# Mutations in a minibinder against HypC

The target is the bacterial hydrogenase maturation factor HypC.

Target sequence: MCLAIPARLVELQADQQGVVDLSGVRKTISLALMADAVVGDYVIVHVGYAIGKIDPEEAERTLRLFAELERVQPPASEPMHGMNIHQEPA

Starting binder sequence: SGPYKAMVDRMIPFLRSKGENKKANSLAKNRDDVAELARALRDEDDEGTVRTVKKLQKKGADMQFILIIALFIIKMLN

Predicted structure:
């Protein structure tokens, strides 16, 4: 979850590449998984790929909707499907 | 099925309960691929991530919504 800081696309390059600005650090990434990316778009980067465009307003609205579900659900600390099985119970 | 599919199955009726039927339908249509995307992202499975994104794009899925869902699932299973 916390790794999903959107990077701003600042330059389009040949061979389906682009330059993103992530908090002042520029990074060349692959745009091979995105159609119609344009300079100014905010993108989620994973493993050197832009994997999707994010509109921050729409993203915030969606996450606010799901905040209700998060508050009534414990983290995956309950003894169930073995999620986080290498963590000790508190 | 796995914990990722279980989360998707809980989110679909939640979305419907909020009147978000189009989003619920989209999630239901892409149930297995969304669960796999969340798993691959959490496990840092690079090949699985790329493959699943391509699959969803071929289906015309709303990638912004799908990515938000996948990231939310990872947070809930964290």
């Amino acid at each position: 979850m916390c790794l999903a800081i959107p990077a701003r696309l600042v330059e389009l390059q040949a061979d389906q590449q682009g330059v993103v600005d992530l908090s002042g650090v520029r990074k060349t990434i692959s745009l091979a998984l995105m159609a119609d990316a344009v300079v100014g778009d905010y993108v989620i980067v994973h493993v050197g790929y832009a994997i999707g465009k994010i509109d921050p307003e729409e993203a915030e609205r969606t996450l606010r909707l799901f905040a209700e579900l998060e508050r009534v659900q414990p983290p995956a600390s309950e003894p169930m499907h073995g999620m986080n099985i290498h963590q000790e119970p508190a | 099925s796995g914990p990722y599919k279980a989360m998707v199955d809980r989110m679909i009726p939640f979305l419907r309960s909020k009147g978000e039927n189009k989003k619920a339908n989209s999630l239901a249509k892409n149930r297995d691929d969304v669960a796999e995307l969340a798993r691959a992202l959490r496990d840092e499975d690079d090949e699985g991530t790329v493959r699943t994104v391509k699959k969803l794009q071929k289906k015309g899925a709303d990638m912004q919504f799908i990515l938000i869902i996948a990231l939310f699932i990872i947070k809930m299973l964290n």

All structures and effects described here are predicted by computer, and none has been checked by experiment.

## 1. Q64F

With the starting binder as the template, what does the mutation Q64F in helix 4 do?

Prediction: The mutant is a poorer predicted binder. Binder Q64 lies against target I54, D55 and E58 and hydrogen-bonds to the D55 backbone. The mutant cannot be placed reliably on the target, so its contacts are unknown. A phenylalanine side chain cannot form such a bond and may be too bulky for this partly polar spot. The template keeps Q64.

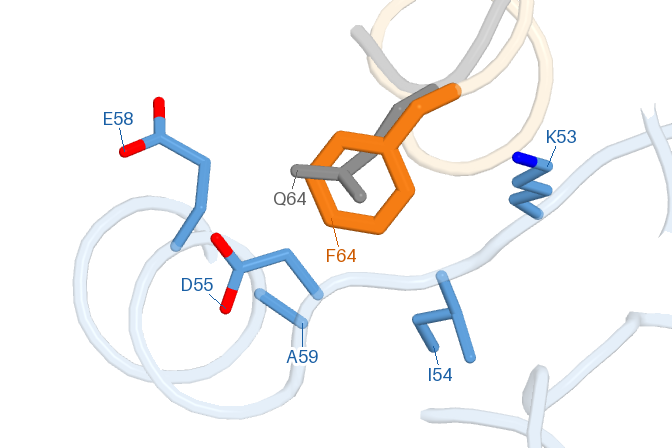
Q64F is shown with the old side chain in gray, the new one in orange, and target K53, I54, D55, E58 and A59 in blue. The close-ups each come from a single predicted structure, whose polar contacts are dashed; the text counts only contacts that most of the models share.

## 2. I69M

How does I69M, also in helix 4, compare with the template?

Prediction: Predicted binding is about the same. Both hydrophobic side chains rest on target F66. Nearby contacts shuffle: binder F65 and I68 reach target F66 and binder M11 reaches target L69, while binder L15 leaves target F66 and binder F65 leaves target T62. These shifts may cancel out, and the mutation is not kept.

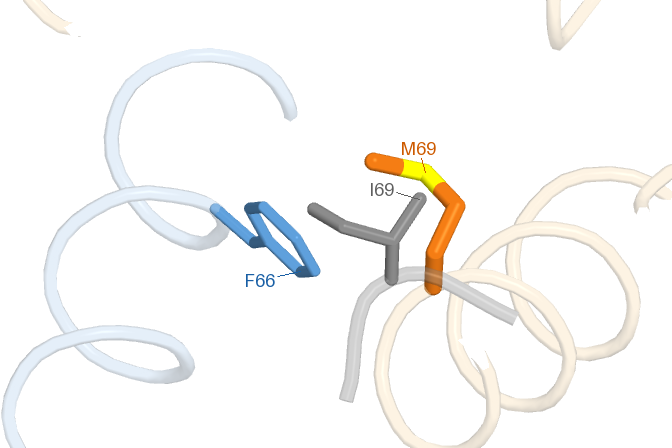
I69M is shown beside target F66.

## 3. V50I

What follows when V50I slightly enlarges a side chain on helix 3?

Prediction: The modelled interaction hardly changes. Valine only grazes target L33, whereas isoleucine sits against both L33 and Y49. Elsewhere, binder L71 loses target A4. The extra local contact brings no net advantage, so the template stands.

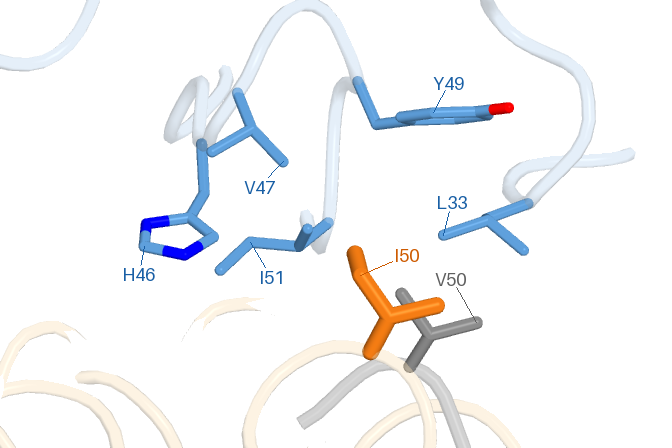
V50I appears with target L33, H46, V47, Y49 and I51.

## 4. R10W

Does R10W, in helix 1, change predicted binding?

Prediction: There is no clear predicted gain or loss. Arginine just brushes target L69. Tryptophan lays its broad ring against target L69 and Q73, and binder M11 also reaches L69. Covering more surface here appears to matter little, and R10 stays.

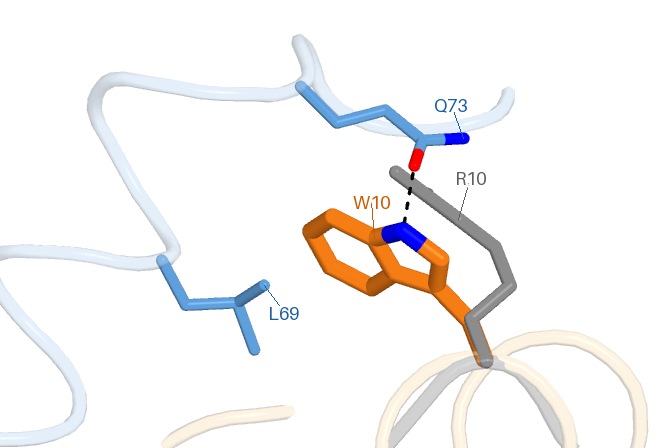
R10W is shown near target L69 and Q73, with the old binder superimposed on the new pose.

## 5. D46A

What is the effect of removing a charge from helix 3 with D46A?

Prediction: The mutant is predicted to bind better. Alanine contacts target V47 just as aspartate does. Binder E44 gains target M1 and binder T49 gains target I51, while binder F65 loses target T62. A plausible reason is that a carboxylate is costly to shield from water beside a nonpolar valine, whereas a methyl group suits that setting. This mutant becomes the template.

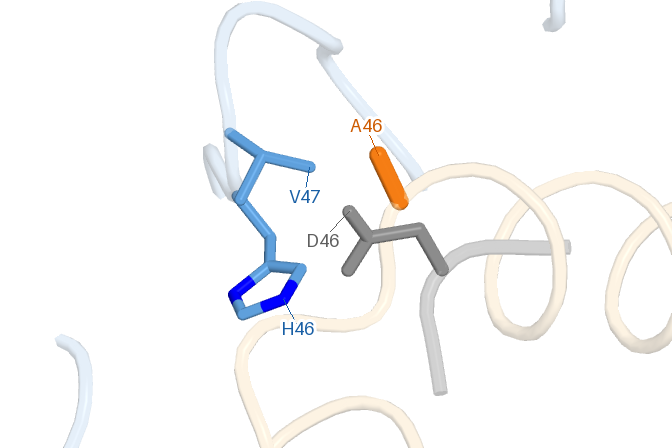
D46A is drawn with target H46 and V47.

## 6. L67H

How does the template respond to L67H in helix 4?

Prediction: The modelled interaction gets weaker. Leucine lies over target I51 and G52; histidine keeps I51 but trades G52 for I44. Binder F65 and K75 pick up target T62 and L3 respectively, and binder E44 leaves target M1. A rigid, polar ring probably fits this nonpolar strand surface less well than leucine, which is retained.

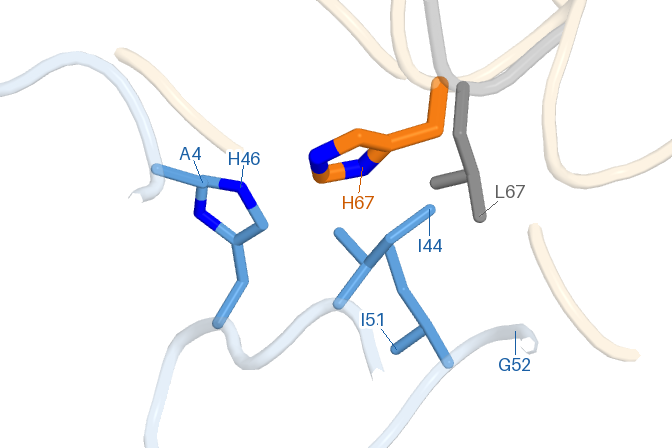
L67H is shown among target A4, I44, H46, I51 and G52.

## 7. V50P

What happens when V50P places a proline in helix 3?

Prediction: The mutant is predicted to bind about as well as the template. Binder V50 now contacts target L33 and Y49, and proline does likewise. Binder L41 gains a backbone hydrogen bond to target H46, while binder T49 loses target I51. Proline often disrupts helices, but here it seems to serve as another small nonpolar residue. V50 remains.

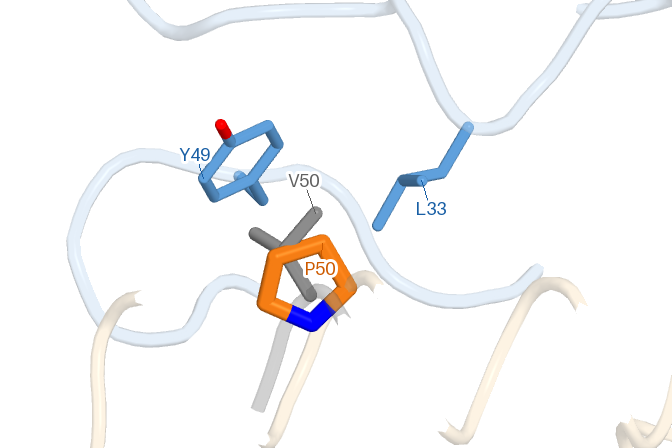
V50P appears next to target L33 and Y49.

## 8. L71K

What does L71K, a charged substitution in helix 4, do?

Prediction: Predicted binding is weaker. Leucine nestles against target A4, whereas lysine loses that contact and only skims target L3. Binder I68 also parts from target I54, although binder M76 gains target Q73. The charge is probably unwelcome among these nonpolar residues, and the mutation is dropped.

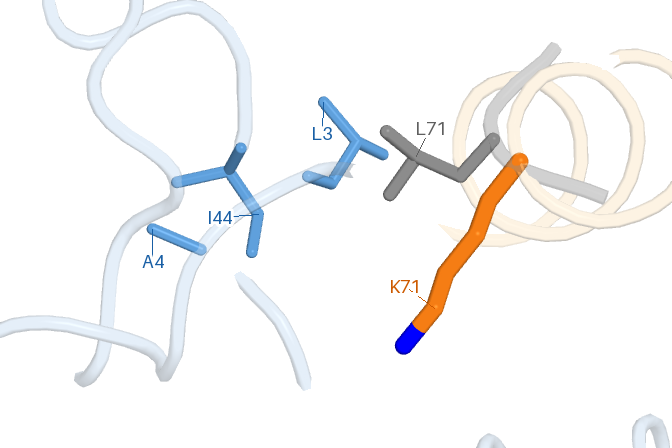
L71K is drawn with target L3, A4 and I44.

## 9. Q64S

How does Q64S, in helix 4, fare?

Prediction: Predicted binding is essentially unchanged. Serine gives up glutamine's packing against target I54 and D55 but keeps the hydrogen bond to the D55 backbone. Binder E44 loses target M1. Taken with Q64F, this suggests that the polar bond matters more here than the area covered. The template is unaltered.

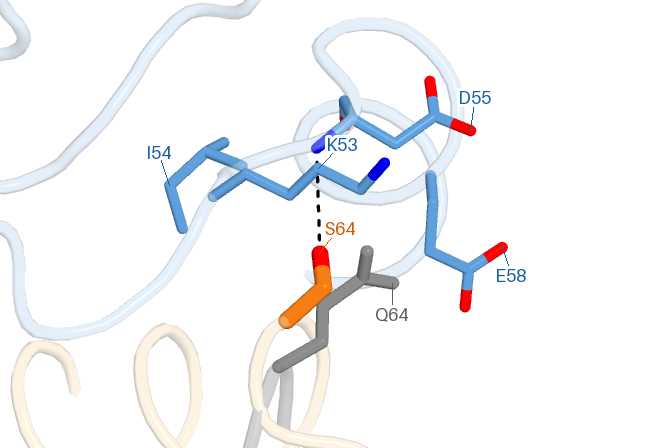
Q64S is shown with target K53, I54, D55 and E58.

## 10. V53W

What comes of V53W in helix 3?

Prediction: The result is a large predicted loss. Valine touches target L33, but the tryptophan mutant yields no trustworthy arrangement of the complex, so there are no new contacts to compare. The likely explanation is that the indole ring needs far more room than this site offers. V53 is kept.

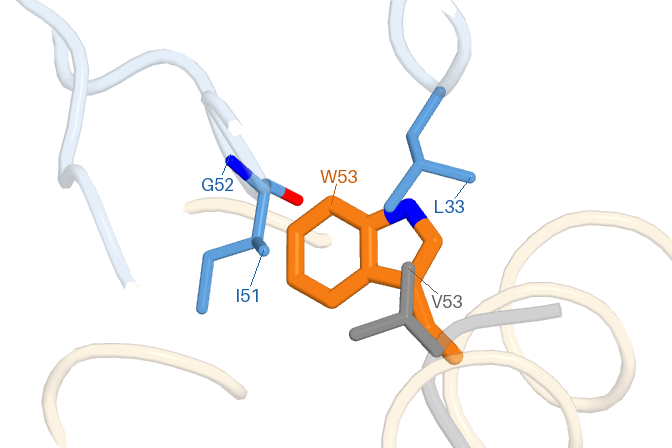
V53W appears with target L33, I51 and G52.

## 11. I68M

Does I68M, in helix 4, alter the modelled interaction?

Prediction: Its modelled strength stays about level. Isoleucine contacts target I54, A59, T62 and L63, and methionine exchanges I54 for F66 while holding the rest. Binder F14 and L15 lose target F66, as binder M11 and F65 gain target L69 and T62 respectively. A hydrophobic residue of similar size seems to fill the site equally well. I68 stays.

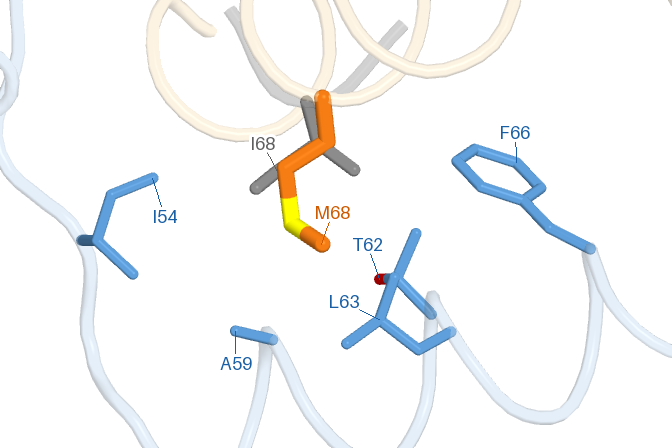
I68M is shown among target I54, A59, T62, L63 and F66.

## 12. E44L

What does E44L do in the loop between binder helices 2 and 3?

Prediction: The mutant is neither a better nor a poorer predicted binder. Glutamate touches target M1, while leucine makes only glancing contact with target H46. Binder L41 adds a backbone hydrogen bond to that histidine. The M1 contact appears dispensable, and the mutation is not adopted.

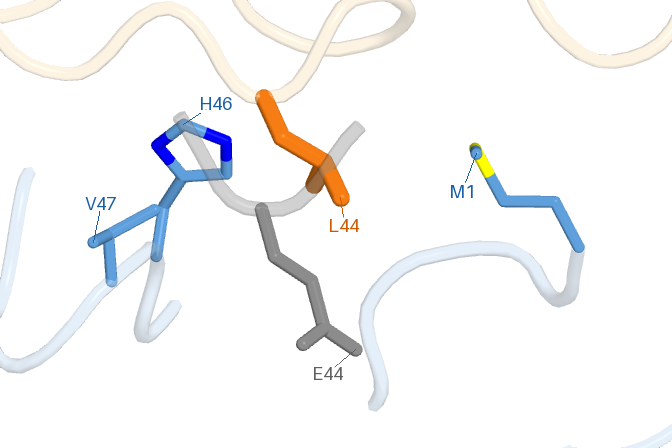
E44L is drawn near target M1, H46 and V47.

## 13. E44Y

And what of an aromatic residue at the same position, E44Y?

Prediction: Predicted binding again holds steady. Tyrosine leans on target H46 in place of glutamate's contact with target M1. Acidic, aliphatic and aromatic side chains all fare alike, suggesting that this loop position contributes little. The template keeps E44.

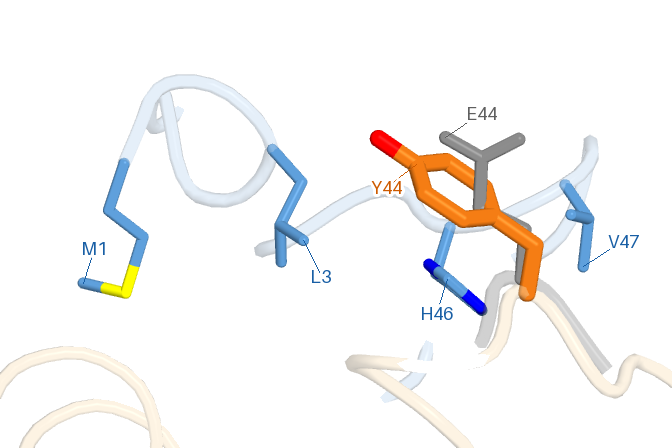
E44Y is shown with target M1, L3, H46 and V47.

## 14. I68A

What happens when I68A shortens a side chain on helix 4?

Prediction: This mutant is predicted to bind worse. Alanine touches target F66 but loses isoleucine's hold on target I54, A59, T62 and L63. Binder F14 also leaves target F66, while binder M76 gains target P75. Since methionine is tolerated, the probable cause is an underfilled hydrophobic pocket. The mutation is set aside.

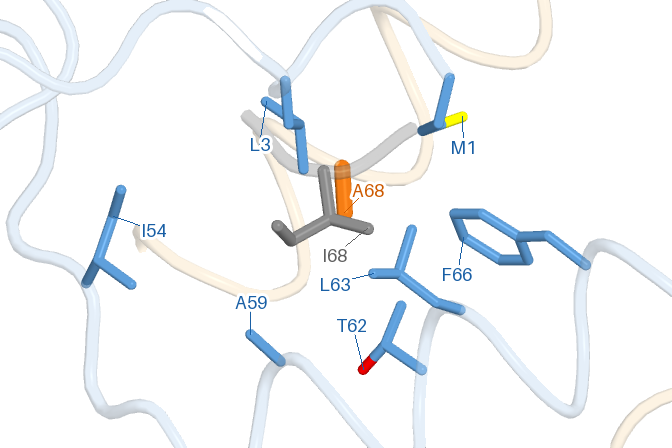
I68A appears with target residues including I54, A59, T62, L63 and F66.

## 15. L71W

How does L71W, in helix 4, compare with the template?

Prediction: It gives a poorer predicted binder. Tryptophan keeps leucine's contact with target A4 and adds target L3 and L63. Binder L41 also reaches target L3, and binder E44 loses target M1. These contacts do not explain the loss, though the large ring may be awkward to accommodate. L71 is retained.

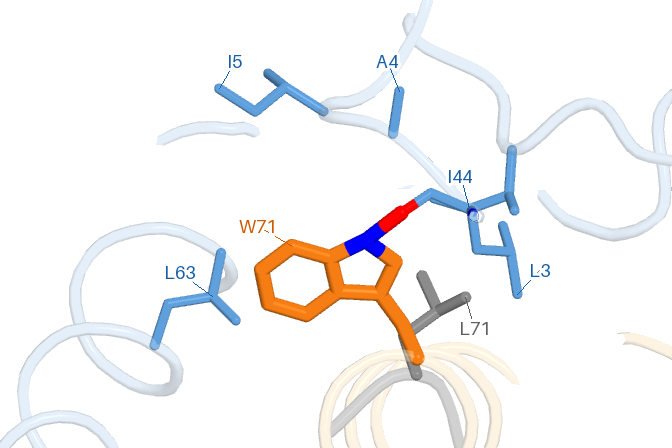
L71W is drawn among target L3, A4, I5, I44 and L63.

## 16. I68K

What is the effect of I68K in helix 4?

Prediction: The modelled interaction gets much weaker. Isoleucine occupies the pocket lined by target I54, A59, T62 and L63, whereas the lysine mutant has no dependable placement on the target. Burying a charge there is probably more costly than leaving the space partly empty, as alanine does. The template is unchanged.

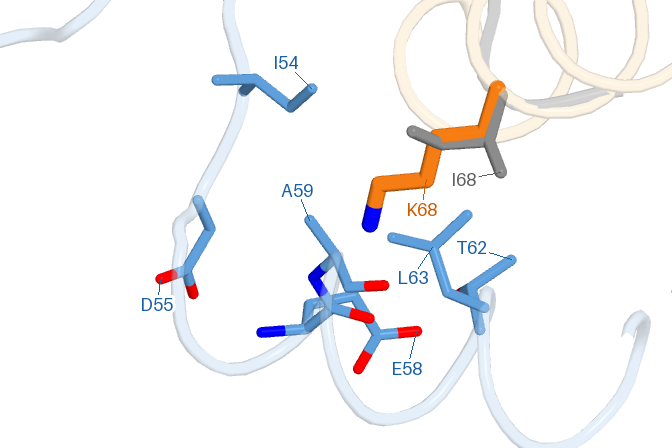
I68K is shown with target I54, D55, E58, A59, T62 and L63.

## 17. L67F

How does L67F, in helix 4, turn out?

Prediction: It brings a predicted loss. Phenylalanine meets target I51 and G52 just as leucine does. Binder T49 loses target I51, and binder M76 gains target Q73. The contacts offer little explanation, but with histidine also unfavorable, this surface may prefer leucine's shape to a flat ring. L67 stays.

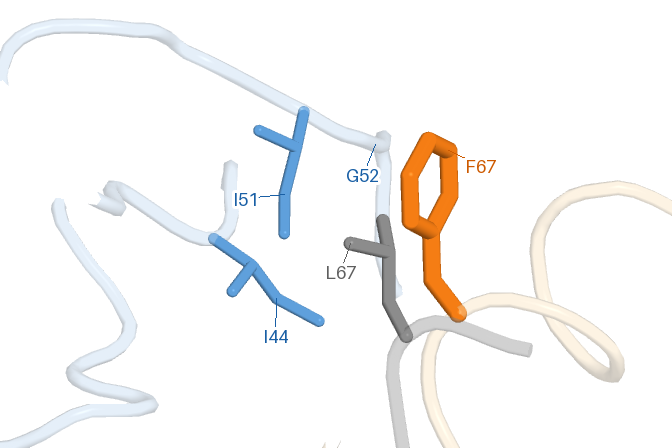
L67F appears beside target I44, I51 and G52.

## 18. I69S

What follows when I69S puts a small polar residue in helix 4?

Prediction: Predicted binding is much stronger. Serine, like isoleucine, contacts target F66. Binder L15 and E20 now reach target L65 and binder F65 regains target T62, while binder E44 leaves target M1. The contact at position 69 does not itself explain the gain. A smaller side chain may let its neighbors settle closer to the target helix, which would also fit the neutral result for bulky methionine. I69S joins D46A in the template.

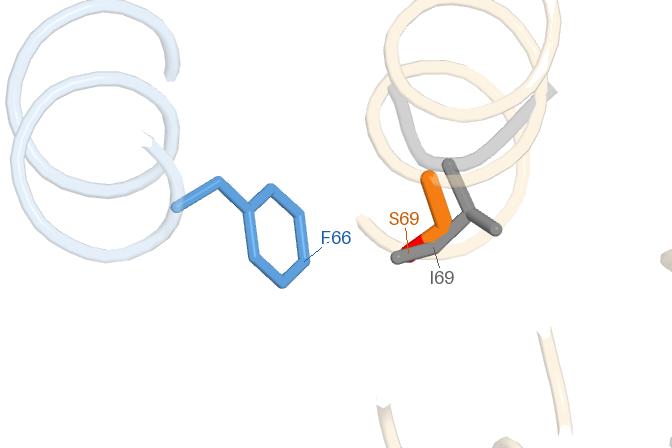
I69S is shown next to target F66.

## 19. L41M

What does L41M, in helix 2, do to this template?

Prediction: The mutant is a better predicted binder. Leucine rests against target H46. Methionine keeps that contact, adds a backbone hydrogen bond to H46 and extends to target I51, while binder T49 shifts from target H46 to V47. The hydrogen bond also appears in the neutral V50P and E44L mutants, so the flexible side chain's reach to I51 is the likelier cause. L41M is carried forward.

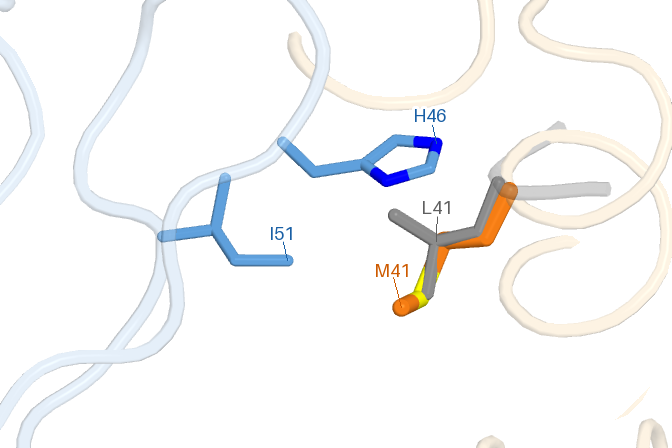
L41M is drawn with target H46 and I51.

## What HypC wants from a binder

The best design in the series is L41M/D46A/I69S, which is predicted to bind far better than the starting binder and has a confidently modelled interface.

Final binder sequence: SGPYKAMVDRMIPFLRSKGENKKANSLAKNRDDVAELARAMRDEDAEGTVRTVKKLQKKGADMQFILISALFIIKMLN

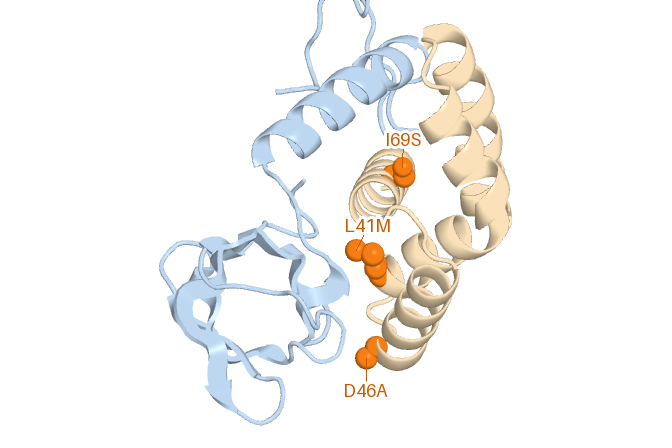
The whole final complex shows the target in pale blue and the binder in pale orange, with the side chains changed by L41M/D46A/I69S as orange spheres.

The predictions favor medium-sized, nonaromatic hydrophobic side chains at the core of the helix 4 interface. Binder L67 covers target I51 and G52, binder L71 meets target A4, and isoleucine or methionine at 68 fills the pocket by target T62 and L63. Beside them, position 64 suits a hydrogen-bonding partner for the target D55 backbone, either glutamine or serine. At 69, small serine does best of the residues tried against target F66.

On helices 2 and 3, the predictions favor methionine at 41 against target H46 and I51, uncharged alanine at 46 beside target V47, and compact valine at 53 by target L33. Binder M11, F14, L15, F65 and F72 cover the target helix around L65, F66 and L69, while binder K18, K23 and K75 form salt bridges with target E68, E58 and E70 respectively. No mutant tests these surrounding positions individually.

The changes to avoid, by these predictions, are lysine at 68 or 71, alanine at 68, and aromatic rings at 53, 64, 67 or 71. Binder positions 10, 44 and 50 tolerate the substitutions tried but gain nothing from them, so added contact alone does not make a better predicted binder.